# Fitting an antibody to the helices and loops of a bacterial regulator

A protein surface that mixes greasy and charged groups poses an awkward chemical problem. A binder has to cover the hydrocarbon while leaving nearby polar atoms with a partner or access to water. The target here, a helix-turn-helix transcriptional regulator from Eubacteriales, offered just such a surface, with leucine, methionine and phenylalanine among acids, bases and exposed loop backbone.

Nothing here was measured: all structures and effects are computational predictions.

Target sequence: MISYKPLWKLLIDHNMTKTDLQRAIKCSSNTIGKMTRGETISMKNLIEICELFNCQLSDIAIIENDKKIIEND

Starting antibody variable domains: VH: EVQLQQSGPELVKPGASVKMSCKASGYDFTLAFMHWVKQKPGQGLEWIGYILPLNGNTKYNEKFKGKATLTSDKSSSTAYMELSSLTSEDSAVYYCARVRKDWYWGQGTLVTVSA VL: DIVMTQSPATLSVTPGDRVSLSCRASQSIETSLHWYRQKSHESPRLLIKYASQLISGIPSRFSGSGSGSDFTLSINSVEPEDVGVYYCQNTRHFPYTFGSGTKLEIK

Computed backbone of the complex, before any changes:
Amino acid sequence: MISYKPLWKLLIDHNMTKTDLQRAIKCSSNTIGKMTRGETISMKNLIEICELFNCQLSDIAIIENDKKIIEND
Amino acid sequence: EVQLQQSGPELVKPGASVKMSCKASGYDFTLAFMHWVKQKPGQGLEWIGYILPLNGNTKYNEKFKGKATLTSDKSSSTAYMELSSLTSEDSAVYYCARVRKDWYWGQGTLVTVSA
Amino acid sequence: DIVMTQSPATLSVTPGDRVSLSCRASQSIETSLHWYRQKSHESPRLLIKYASQLISGIPSRFSGSGSGSDFTLSINSVEPEDVGVYYCQNTRHFPYTFGSGTKLEIK
Repeated sequence: MISYKPLWKLLIDHNMTKTDLQRAIKCSSNTIGKMTRGETISMKNLIEICELFNCQLSDIAIIENDKKIIEND
Repeated sequence: EVQLQQSGPELVKPGASVKMSCKASGYDFTLAFMHWVKQKPGQGLEWIGYILPLNGNTKYNEKFKGKATLTSDKSSSTAYMELSSLTSEDSAVYYCARVRKDWYWGQGTLVTVSA
Repeated sequence: DIVMTQSPATLSVTPGDRVSLSCRASQSIETSLHWYRQKSHESPRLLIKYASQLISGIPSRFSGSGSGSDFTLSINSVEPEDVGVYYCQNTRHFPYTFGSGTKLEIK
């Protein structure tokens, strides 16, 4: 499962809203919606985000592990 | 081709203000962060802050809050930095740099503060 | 603020030497480190981004390594054109601090 939590933190650090991001990478509101819901988006959109922030893919998205982590037993 | 053309050298008196410019071309000016960096003669580099012309949002190195003011004009694709209450410590070369994909630097503006 | 410490301050070498320049961050910046060379009377020129990614047009004798807080710029065979001051830059956390520089000279 993909998570865009790193991106949301990056927006906060830059004083940006999701609407600012949409305008800056010239994507559809559906693309923003997909990211908000944790859905996949095109590699083109991912590259544009990385170029905007001068960062790497791992700075905007991670793969959440669905392995159990709650307890040892 | 990306170009950043900075305004010419400034000779100013202590206590005055100076406003310098960085005119951009070859890319969408509104969609990239514009950063500013200070370099005193014979010394290293200090990051001042950035502006995103799209929305006018700025972020400053705390050291330069109250000293530097970053603005931009979308219609002329020009970023500005104003330095206030100048002292000899403000004598430096000031660079603008467009930051999207890579750091692309302007040629610098020399500011000399002299009595 | 993250303090970037570069060593040595000055490095005098003979053309053809293999050299290494050190940059240390006061806390982890992962791989968010850029390297620049600045020649006299010029703006800085980006050589390497993200610790190890060589910029297009930069000769392959330049390479970068490291992650976390300890980084190295290497020049496999120094050429006379490589003289200048080399800066590292933290690009992980605001403010984006620079190291004090390493001056590379030819003997």

Residues are numbered sequentially along each chain, without an antibody numbering scheme. A script chose the mutations, building each candidate on the best design so far.

## Candidate 1: light-chain 50 and 55

The light chain received Y to F at position 50 and I to V at position 55. Y50 had packed against target C55 and Q56 and hydrogen-bonded to the backbone of target N54 and C55. Light-chain I55 had no steady contact.

The predicted effect was positive, and both mutations were kept. Light-chain F50 gave up the hydrogen bonds but lay against all three target residues, while V55 remained out of contact. This loop may be content with a plain aromatic face, although the two mutations were not separated.

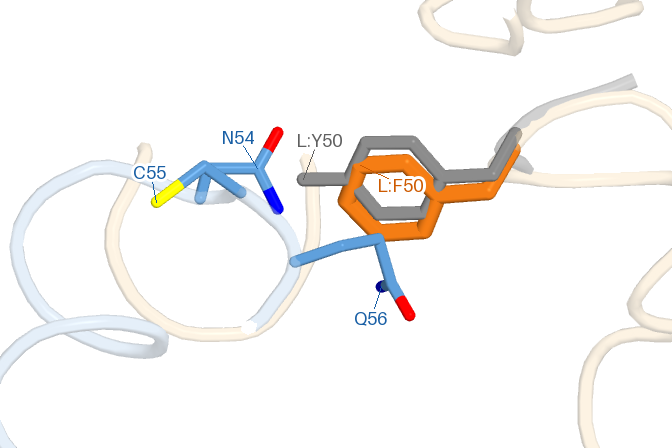
Light-chain Y to F at position 50 beside target N54, C55 and Q56, with the old side chain gray, the new one orange and target residues blue. Here and below, any dashes link polar atoms that lie close in one sampled model; the text goes by what most predictions agree on, which may be fewer bonds.

## Candidate 2: heavy-chain 33 and 54

Two tyrosines entered the heavy chain: F to Y at position 33 and L to Y at position 54. The phenylalanine had rested on target H14, L52 and F53, the leucine on target R23 and A24.

This candidate ranked far below the best design so far. Heavy-chain Y33 kept its packing and hydrogen-bonded to target H14, while Y54 bonded to target R23 and shifted from A24 toward D20. Heavy-chain L52 also lost target M16. The added hydrogen bonds apparently did not make up for disturbed nonpolar packing.

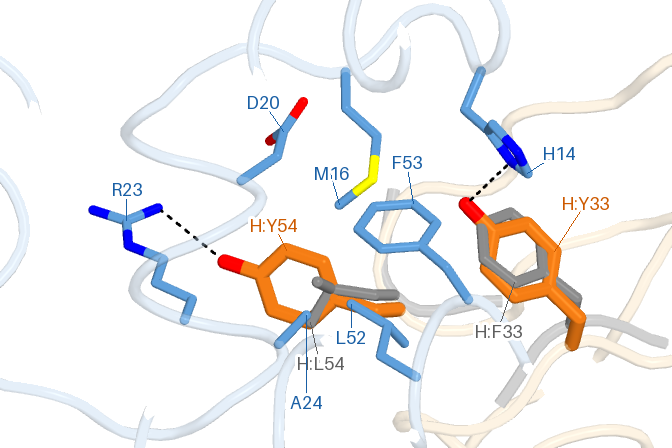
Heavy-chain F to Y at 33 and L to Y at 54, with target H14, M16, D20, R23, A24, L52 and F53.

## Candidate 3: heavy-chain 50 and 54, light-chain 96

Heavy-chain Y to R at position 50 and L to Y at position 54 came with light-chain Y to F at position 96. Heavy-chain Y50 had packed on target H14 and bonded to its backbone, and L54 had covered target R23 and A24. Light-chain Y96 only grazed that histidine.

The result was a much poorer predicted binder. Heavy-chain R50 hydrogen-bonded to target H14 without packing on it, Y54 again engaged target R23 but missed A24, and light-chain F96 made no steady contact. Trading packing for polar contacts was again a plausible cost.

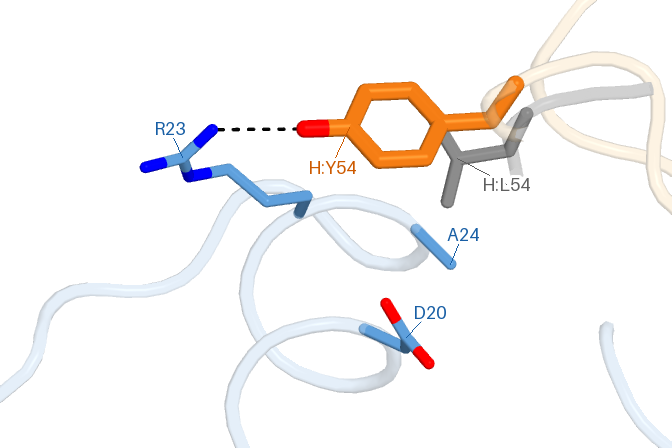
Heavy-chain L to Y at 54, with target D20, R23 and A24.

## Candidate 4: heavy-chain 52 and 101

The heavy chain took L to F at position 52 and K to P at position 101. The leucine had touched target M16, and the lysine's backbone had bonded to target N54.

The pair outperformed the best design so far in silico and was carried forward. Heavy-chain F52 reached both M16 and L52 of the target, while P101 kept the backbone bond and packed on target E51. The larger ring probably filled the hydrophobic patch better, and proline may have steadied the third heavy-chain loop.

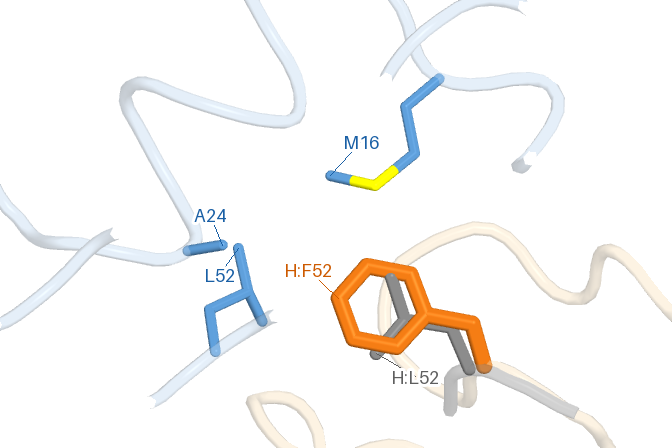
Heavy-chain L to F at 52, with target M16, A24 and L52.

## Candidate 5: heavy-chain 100, light-chain 50

Heavy-chain R to K at position 100 was paired with light-chain F to Y at position 50. The arginine had formed a salt bridge with target E48, bonded to the backbone of A24 and packed on E51 and L52. The phenylalanine had covered target N54, C55 and Q56.

The predicted effect was strongly negative. Light-chain Y50 recovered its original contacts, but heavy-chain K100 kept only the packing. Lysine has the same charge as arginine, yet its single amino group probably could not bridge two partners as the broad guanidinium group had.

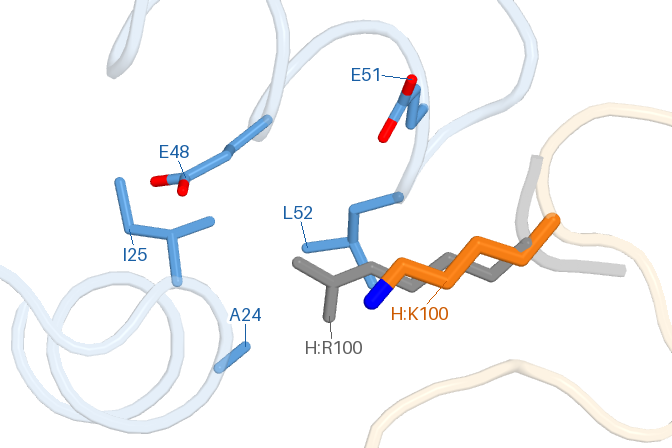
Heavy-chain R to K at 100, with target A24, I25, E48, E51 and L52.

## Candidate 6: heavy-chain 31, 57 and 99

Three heavy-chain mutations arrived together: L to T at position 31, N to R at position 57 and V to Q at position 99. The leucine had touched target A24 and K26, the asparagine had packed on target N15 and bonded to its backbone, and the valine had rested on target N54.

The candidate ranked higher and became the best design so far. Heavy-chain Q99 kept the packing and added hydrogen bonds to the backbone of target L52 and F53. Heavy-chain T31 retained target A24, and R57 lay against target N15, which gained hydrogen bonds from heavy-chain N55 and T58. Satisfying more polar backbone atoms likely helped, though no single mutation could claim the gain.

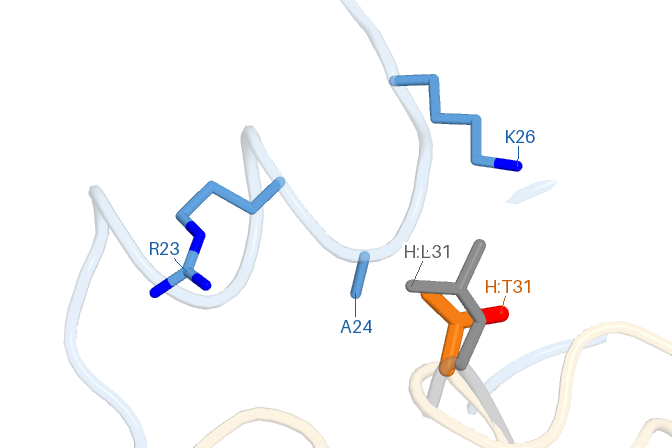
Heavy-chain L to T at 31, with target R23, A24 and K26.

## Candidate 7: heavy-chain 50, 54 and 100

The heavy-chain mutations were Y to D at position 50, L to F at position 54 and R to L at position 100. The old residues had engaged, respectively, target H14; target D20, R23 and A24; and target A24, E48 and L52.

This combination was predicted to be highly damaging. Heavy-chain D50 and L100 had no steady contacts, and F54 touched only target R23. A new salt bridge from heavy-chain R57 to target D20 was apparently little compensation for so much lost interface.

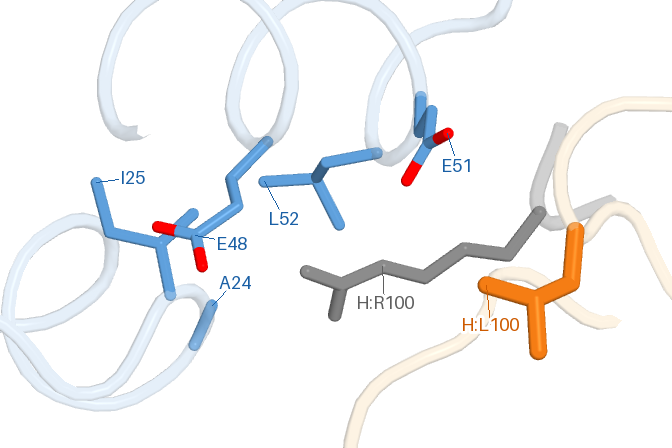
Heavy-chain R to L at 100, with target A24, I25, E48, E51 and L52.

## Candidate 8: heavy-chain 100, light-chain 50

Here heavy-chain R to I at position 100 accompanied light-chain F to W at position 50. The arginine had linked target A24, E48 and L52, and the phenylalanine had covered target N54, C55 and Q56.

In silico, the candidate underperformed badly. Light-chain W50 preserved the packing and added a bond to the backbone of target N54. Heavy-chain I100 touched target L52 and N54 but could not replace arginine's polar links, making it the likelier liability.

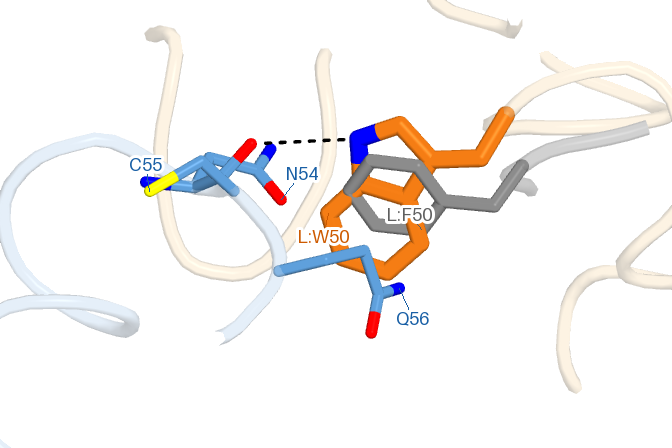
Light-chain F to W at 50, with target N54, C55 and Q56.

## Candidate 9: heavy-chain 33 and 59, light-chain 96

Arginine appeared three times: heavy-chain F to R at position 33 and K to R at position 59, and light-chain Y to R at position 96. The phenylalanine had packed on target H14, L52 and F53, the lysine had bonded to the backbone of target D13, and the tyrosine had brushed target H14.

The design ranked lower. The arginines at heavy-chain 59 and light-chain 96 behaved like their predecessors, but heavy-chain R33 exchanged packing on target L52 for a backbone bond. A charge probably suited this greasy patch poorly.

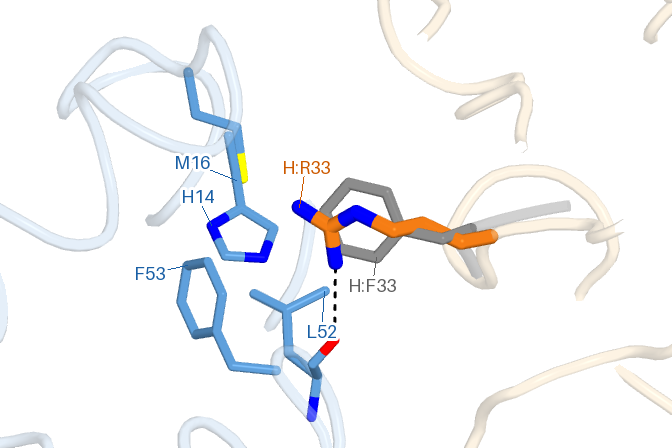
Heavy-chain F to R at 33, with target H14, M16, L52 and F53.

## Candidate 10: heavy-chain 33 and 54, light-chain 94

Heavy-chain F to M at position 33 and L to W at position 54 joined light-chain F to R at position 94. The replaced residues had packed, in turn, on target H14, L52 and F53; target D20, R23 and A24; and target D13 and H14.

A far poorer predicted binder emerged. Heavy-chain M33 lost target L52, and W54 bonded to target D20 but lost A24. Light-chain R94 swapped its packing for a salt bridge and backbone bond with target D13. Hydrophobic contact had thinned in three places, which may explain the drop.

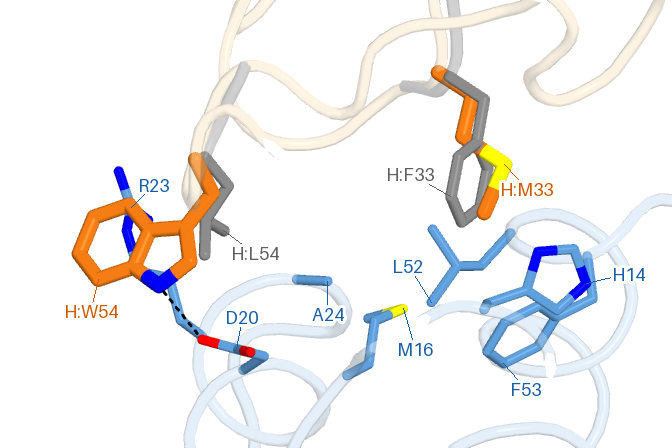
Heavy-chain F to M at 33 and L to W at 54, with target H14, M16, D20, R23, A24, L52 and F53.

## Candidate 11: heavy-chain 33 and 54

Heavy-chain F to M at position 33 returned, now with L to G at position 54. The ring had covered target H14, L52 and F53, and the leucine target D20, R23 and A24.

The predicted effect was negative. Heavy-chain G54 made no steady contact, and neither M33 nor F52 reached target L52. The loss was smaller than in candidate 10, hinting that a bulky ring at heavy-chain 54 costs more than a gap, though that candidate also carried a light-chain mutation.

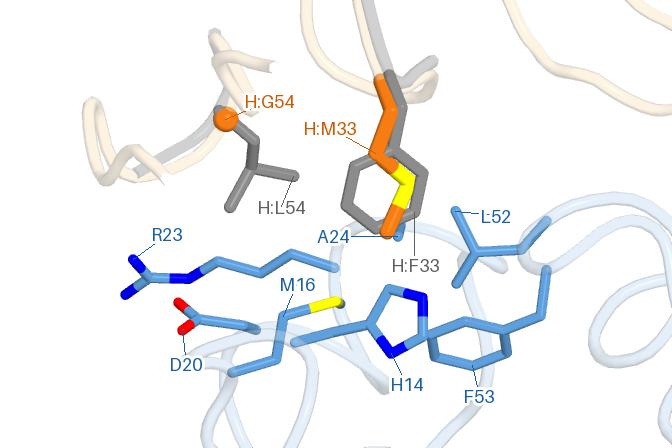
Heavy-chain F to M at 33 and L to G at 54, with target H14, M16, D20, R23, A24, L52 and F53.

## Candidate 12: heavy-chain 28 and 55

The heavy chain received D to E at position 28 and N to R at position 55. The aspartate had paired with target K26, and the asparagine had hydrogen-bonded to target D20 and the backbone of N15.

This candidate ranked much lower. Heavy-chain E28 kept its salt bridge. Heavy-chain R55 formed one with target D20, but lost the backbone bond and sat near the like charge of target R23, which probably undercut the attraction.

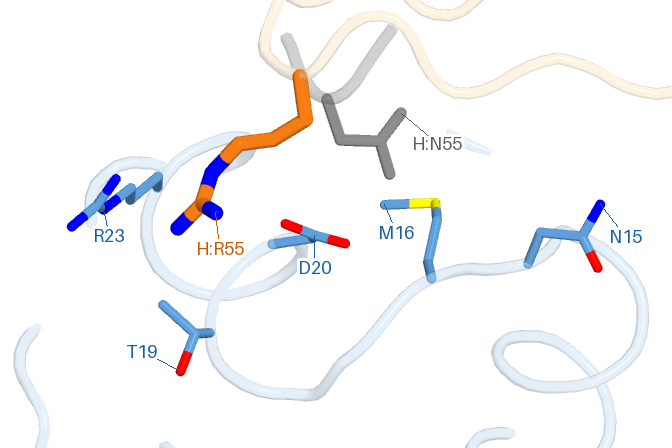
Heavy-chain N to R at 55, with target N15, M16, T19, D20 and R23.

## Candidate 13: heavy-chain 33 and 55

Next came heavy-chain F to Y at position 33 and N to D at position 55. The phenylalanine had contacted target H14, L52 and F53, and the asparagine had bridged target N15 and D20.

Together they were predicted to be very damaging. Heavy-chain Y33 bonded to target H14 but lost F53, and heavy-chain Y50 let go of the histidine. Heavy-chain D55, whose side chain cannot normally donate hydrogen bonds, faced the like charge of target D20. With both an acid and a base nearby, this position seemed to favor a neutral amide.

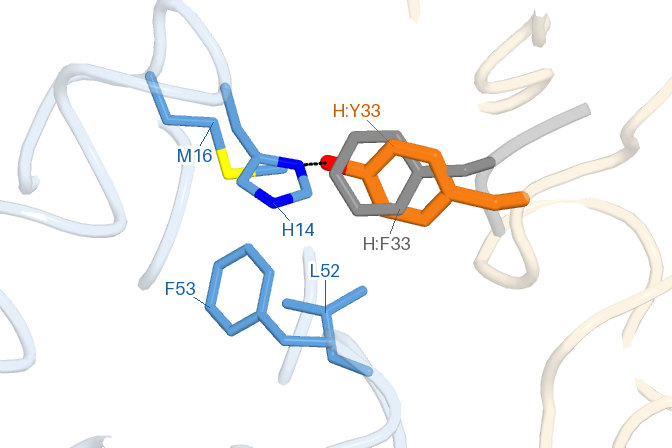
Heavy-chain F to Y at 33, with target H14, M16, L52 and F53.

## Candidate 14: heavy-chain 52 and 55

Heavy-chain F to W at position 52 was combined with N to R at position 55. The phenylalanine had nestled among target M16, A24 and L52, while the asparagine had bonded to target N15 and D20.

The design underperformed by a wide margin in silico. Heavy-chain W52 touched target D20 in place of L52, perhaps being too large for the patch. Heavy-chain R55 again paired with target D20 uncomfortably close to R23.

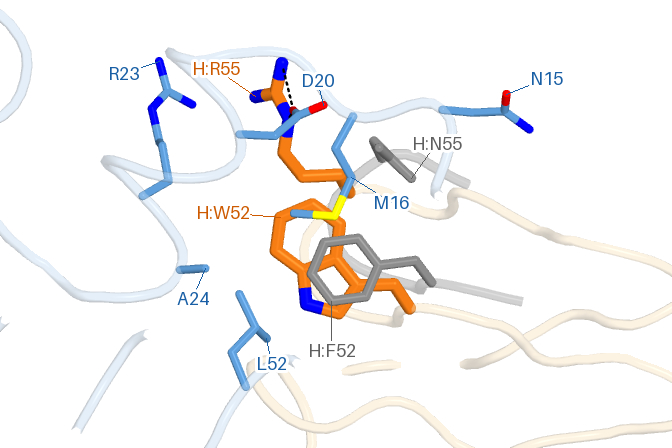
Heavy-chain F to W at 52 and N to R at 55, with target N15, M16, D20, R23, A24 and L52.

## Candidate 15: heavy-chain 102, light-chain 50 and 94

Heavy-chain D to N at position 102 came with light-chain F to G at position 50 and F to S at position 94. The aspartate had only skimmed target N54. Light-chain F50 had covered target N54, C55 and Q56, and F94 target D13 and H14.

The candidate was a poorer predicted binder. None of the new residues held a steady contact, suggesting that the two light-chain rings had supplied useful packing.

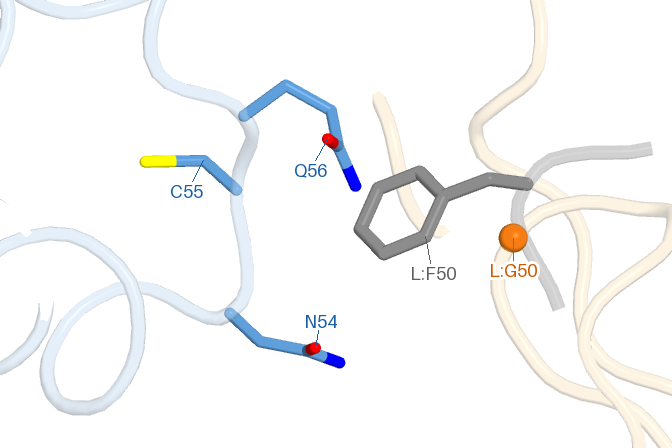
Light-chain F to G at 50, with target N54, C55 and Q56.

## Candidate 16: heavy-chain 54, light-chain 94

The mutations were heavy-chain L to Q at position 54 and light-chain F to E at position 94. The leucine had lain across target D20, R23 and A24, and the phenylalanine across target D13 and H14.

This design ranked below the best so far. Heavy-chain Q54 still packed on target R23 and A24 and bonded to the backbone of D20 and A24, but heavy-chain N55 lost its bond to target N15. Light-chain E94 made no steady contact, perhaps repelled by target D13.

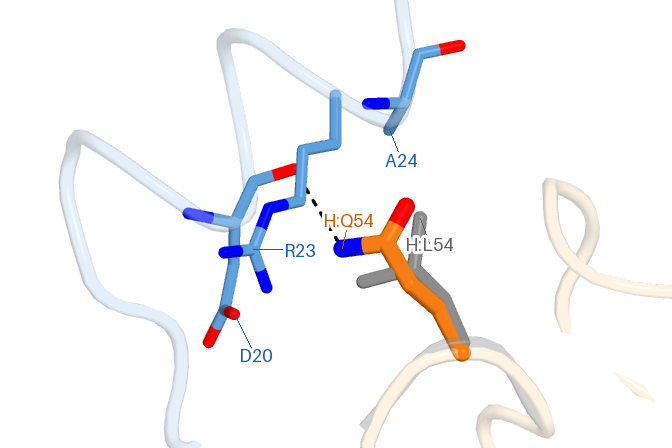
Heavy-chain L to Q at 54, with target D20, R23 and A24.

## Candidate 17: heavy-chain 31, 99 and 102

The heavy chain took T to S at position 31, Q to V at position 99 and D to F at position 102. The threonine had touched target A24, and the aspartate had grazed target N54. The glutamine had packed on that asparagine and bonded to the backbone of target L52 and F53.

The set was predicted to be damaging. Heavy-chain S31 and F102 mirrored the old contacts, whereas V99 kept only the packing. The missing backbone bonds were the most likely cause.

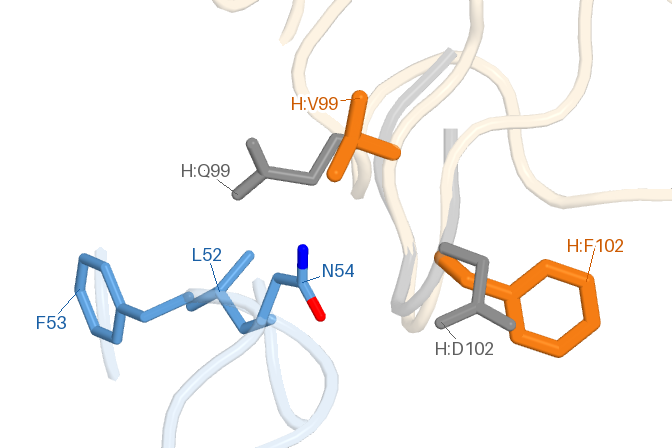
Heavy-chain Q to V at 99 and D to F at 102, with target L52, F53 and N54.

## Candidate 18: heavy-chain 28, light-chain 96

Heavy-chain D to Y at position 28 was paired with light-chain Y to F at position 96. The aspartate had formed a salt bridge with target K26, and the tyrosine had made glancing contact with target H14.

The pair underperformed in silico. Neither new ring held on to the target, and the lost salt bridge offered the simplest explanation.

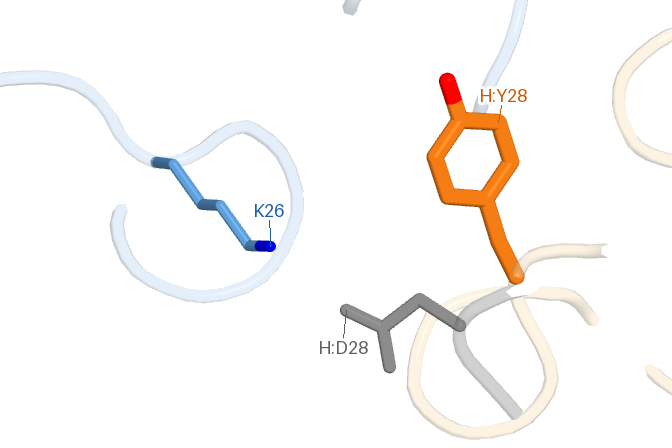
Heavy-chain D to Y at 28, with target K26.

## The final design

Candidate 6 was the best overall, ranking far above the starting antibody with a confidently predicted interface. It carried heavy-chain T31, F52, R57, Q99 and P101, and light-chain F50 and V55.

Final sequences: VH: EVQLQQSGPELVKPGASVKMSCKASGYDFTTAFMHWVKQKPGQGLEWIGYIFPLNGRTKYNEKFKGKATLTSDKSSSTAYMELSSLTSEDSAVYYCARQRPDWYWGQGTLVTVSA VL: DIVMTQSPATLSVTPGDRVSLSCRASQSIETSLHWYRQKSHESPRLLIKFASQLVSGIPSRFSGSGSGSDFTLSINSVEPEDVGVYYCQNTRHFPYTFGSGTKLEIK

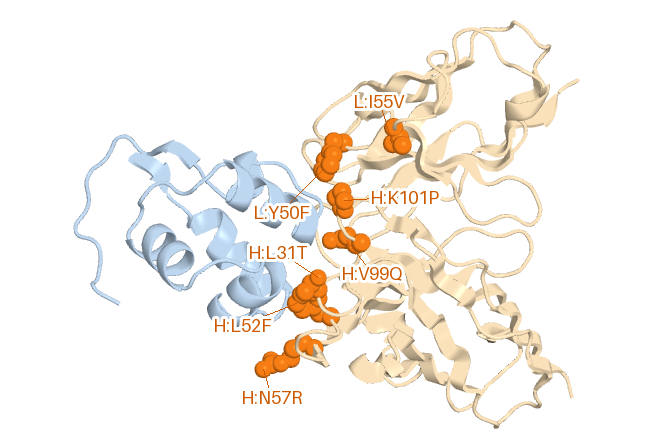
The final complex, with the target pale blue, the antibody pale orange and side chains that differ from the start as orange spheres.

## What this target wants

The predictions favored a hydrophobic center of well-matched size. Phenylalanines at heavy-chain 33 and 52 covered target H14, M16, L52 and F53, supported by heavy-chain Y50 on the histidine and a compact leucine at heavy-chain 54 over target A24. Phenylalanines at light-chain 50 and 94 covered the flanks, at target N54 to Q56 and D13 to H14.

Around that center, the models preferred specific polar partners: arginine at heavy-chain 100 for target E48 and the A24 backbone, neutral asparagine at heavy-chain 55 for target N15 and D20, and an acid at heavy-chain 28 for target K26. Glutamine at heavy-chain 99 reached the target backbone, with proline at 101 packing nearby.

The predictions argued against replacing heavy-chain R100 or F33, placing an aromatic ring at heavy-chain 54, or putting either charge at heavy-chain 55. These mutations always came with others, so their individual costs remain inferences. Across the candidates, a new hydrogen bond or salt bridge seldom paid off in silico when it came at the expense of existing packing.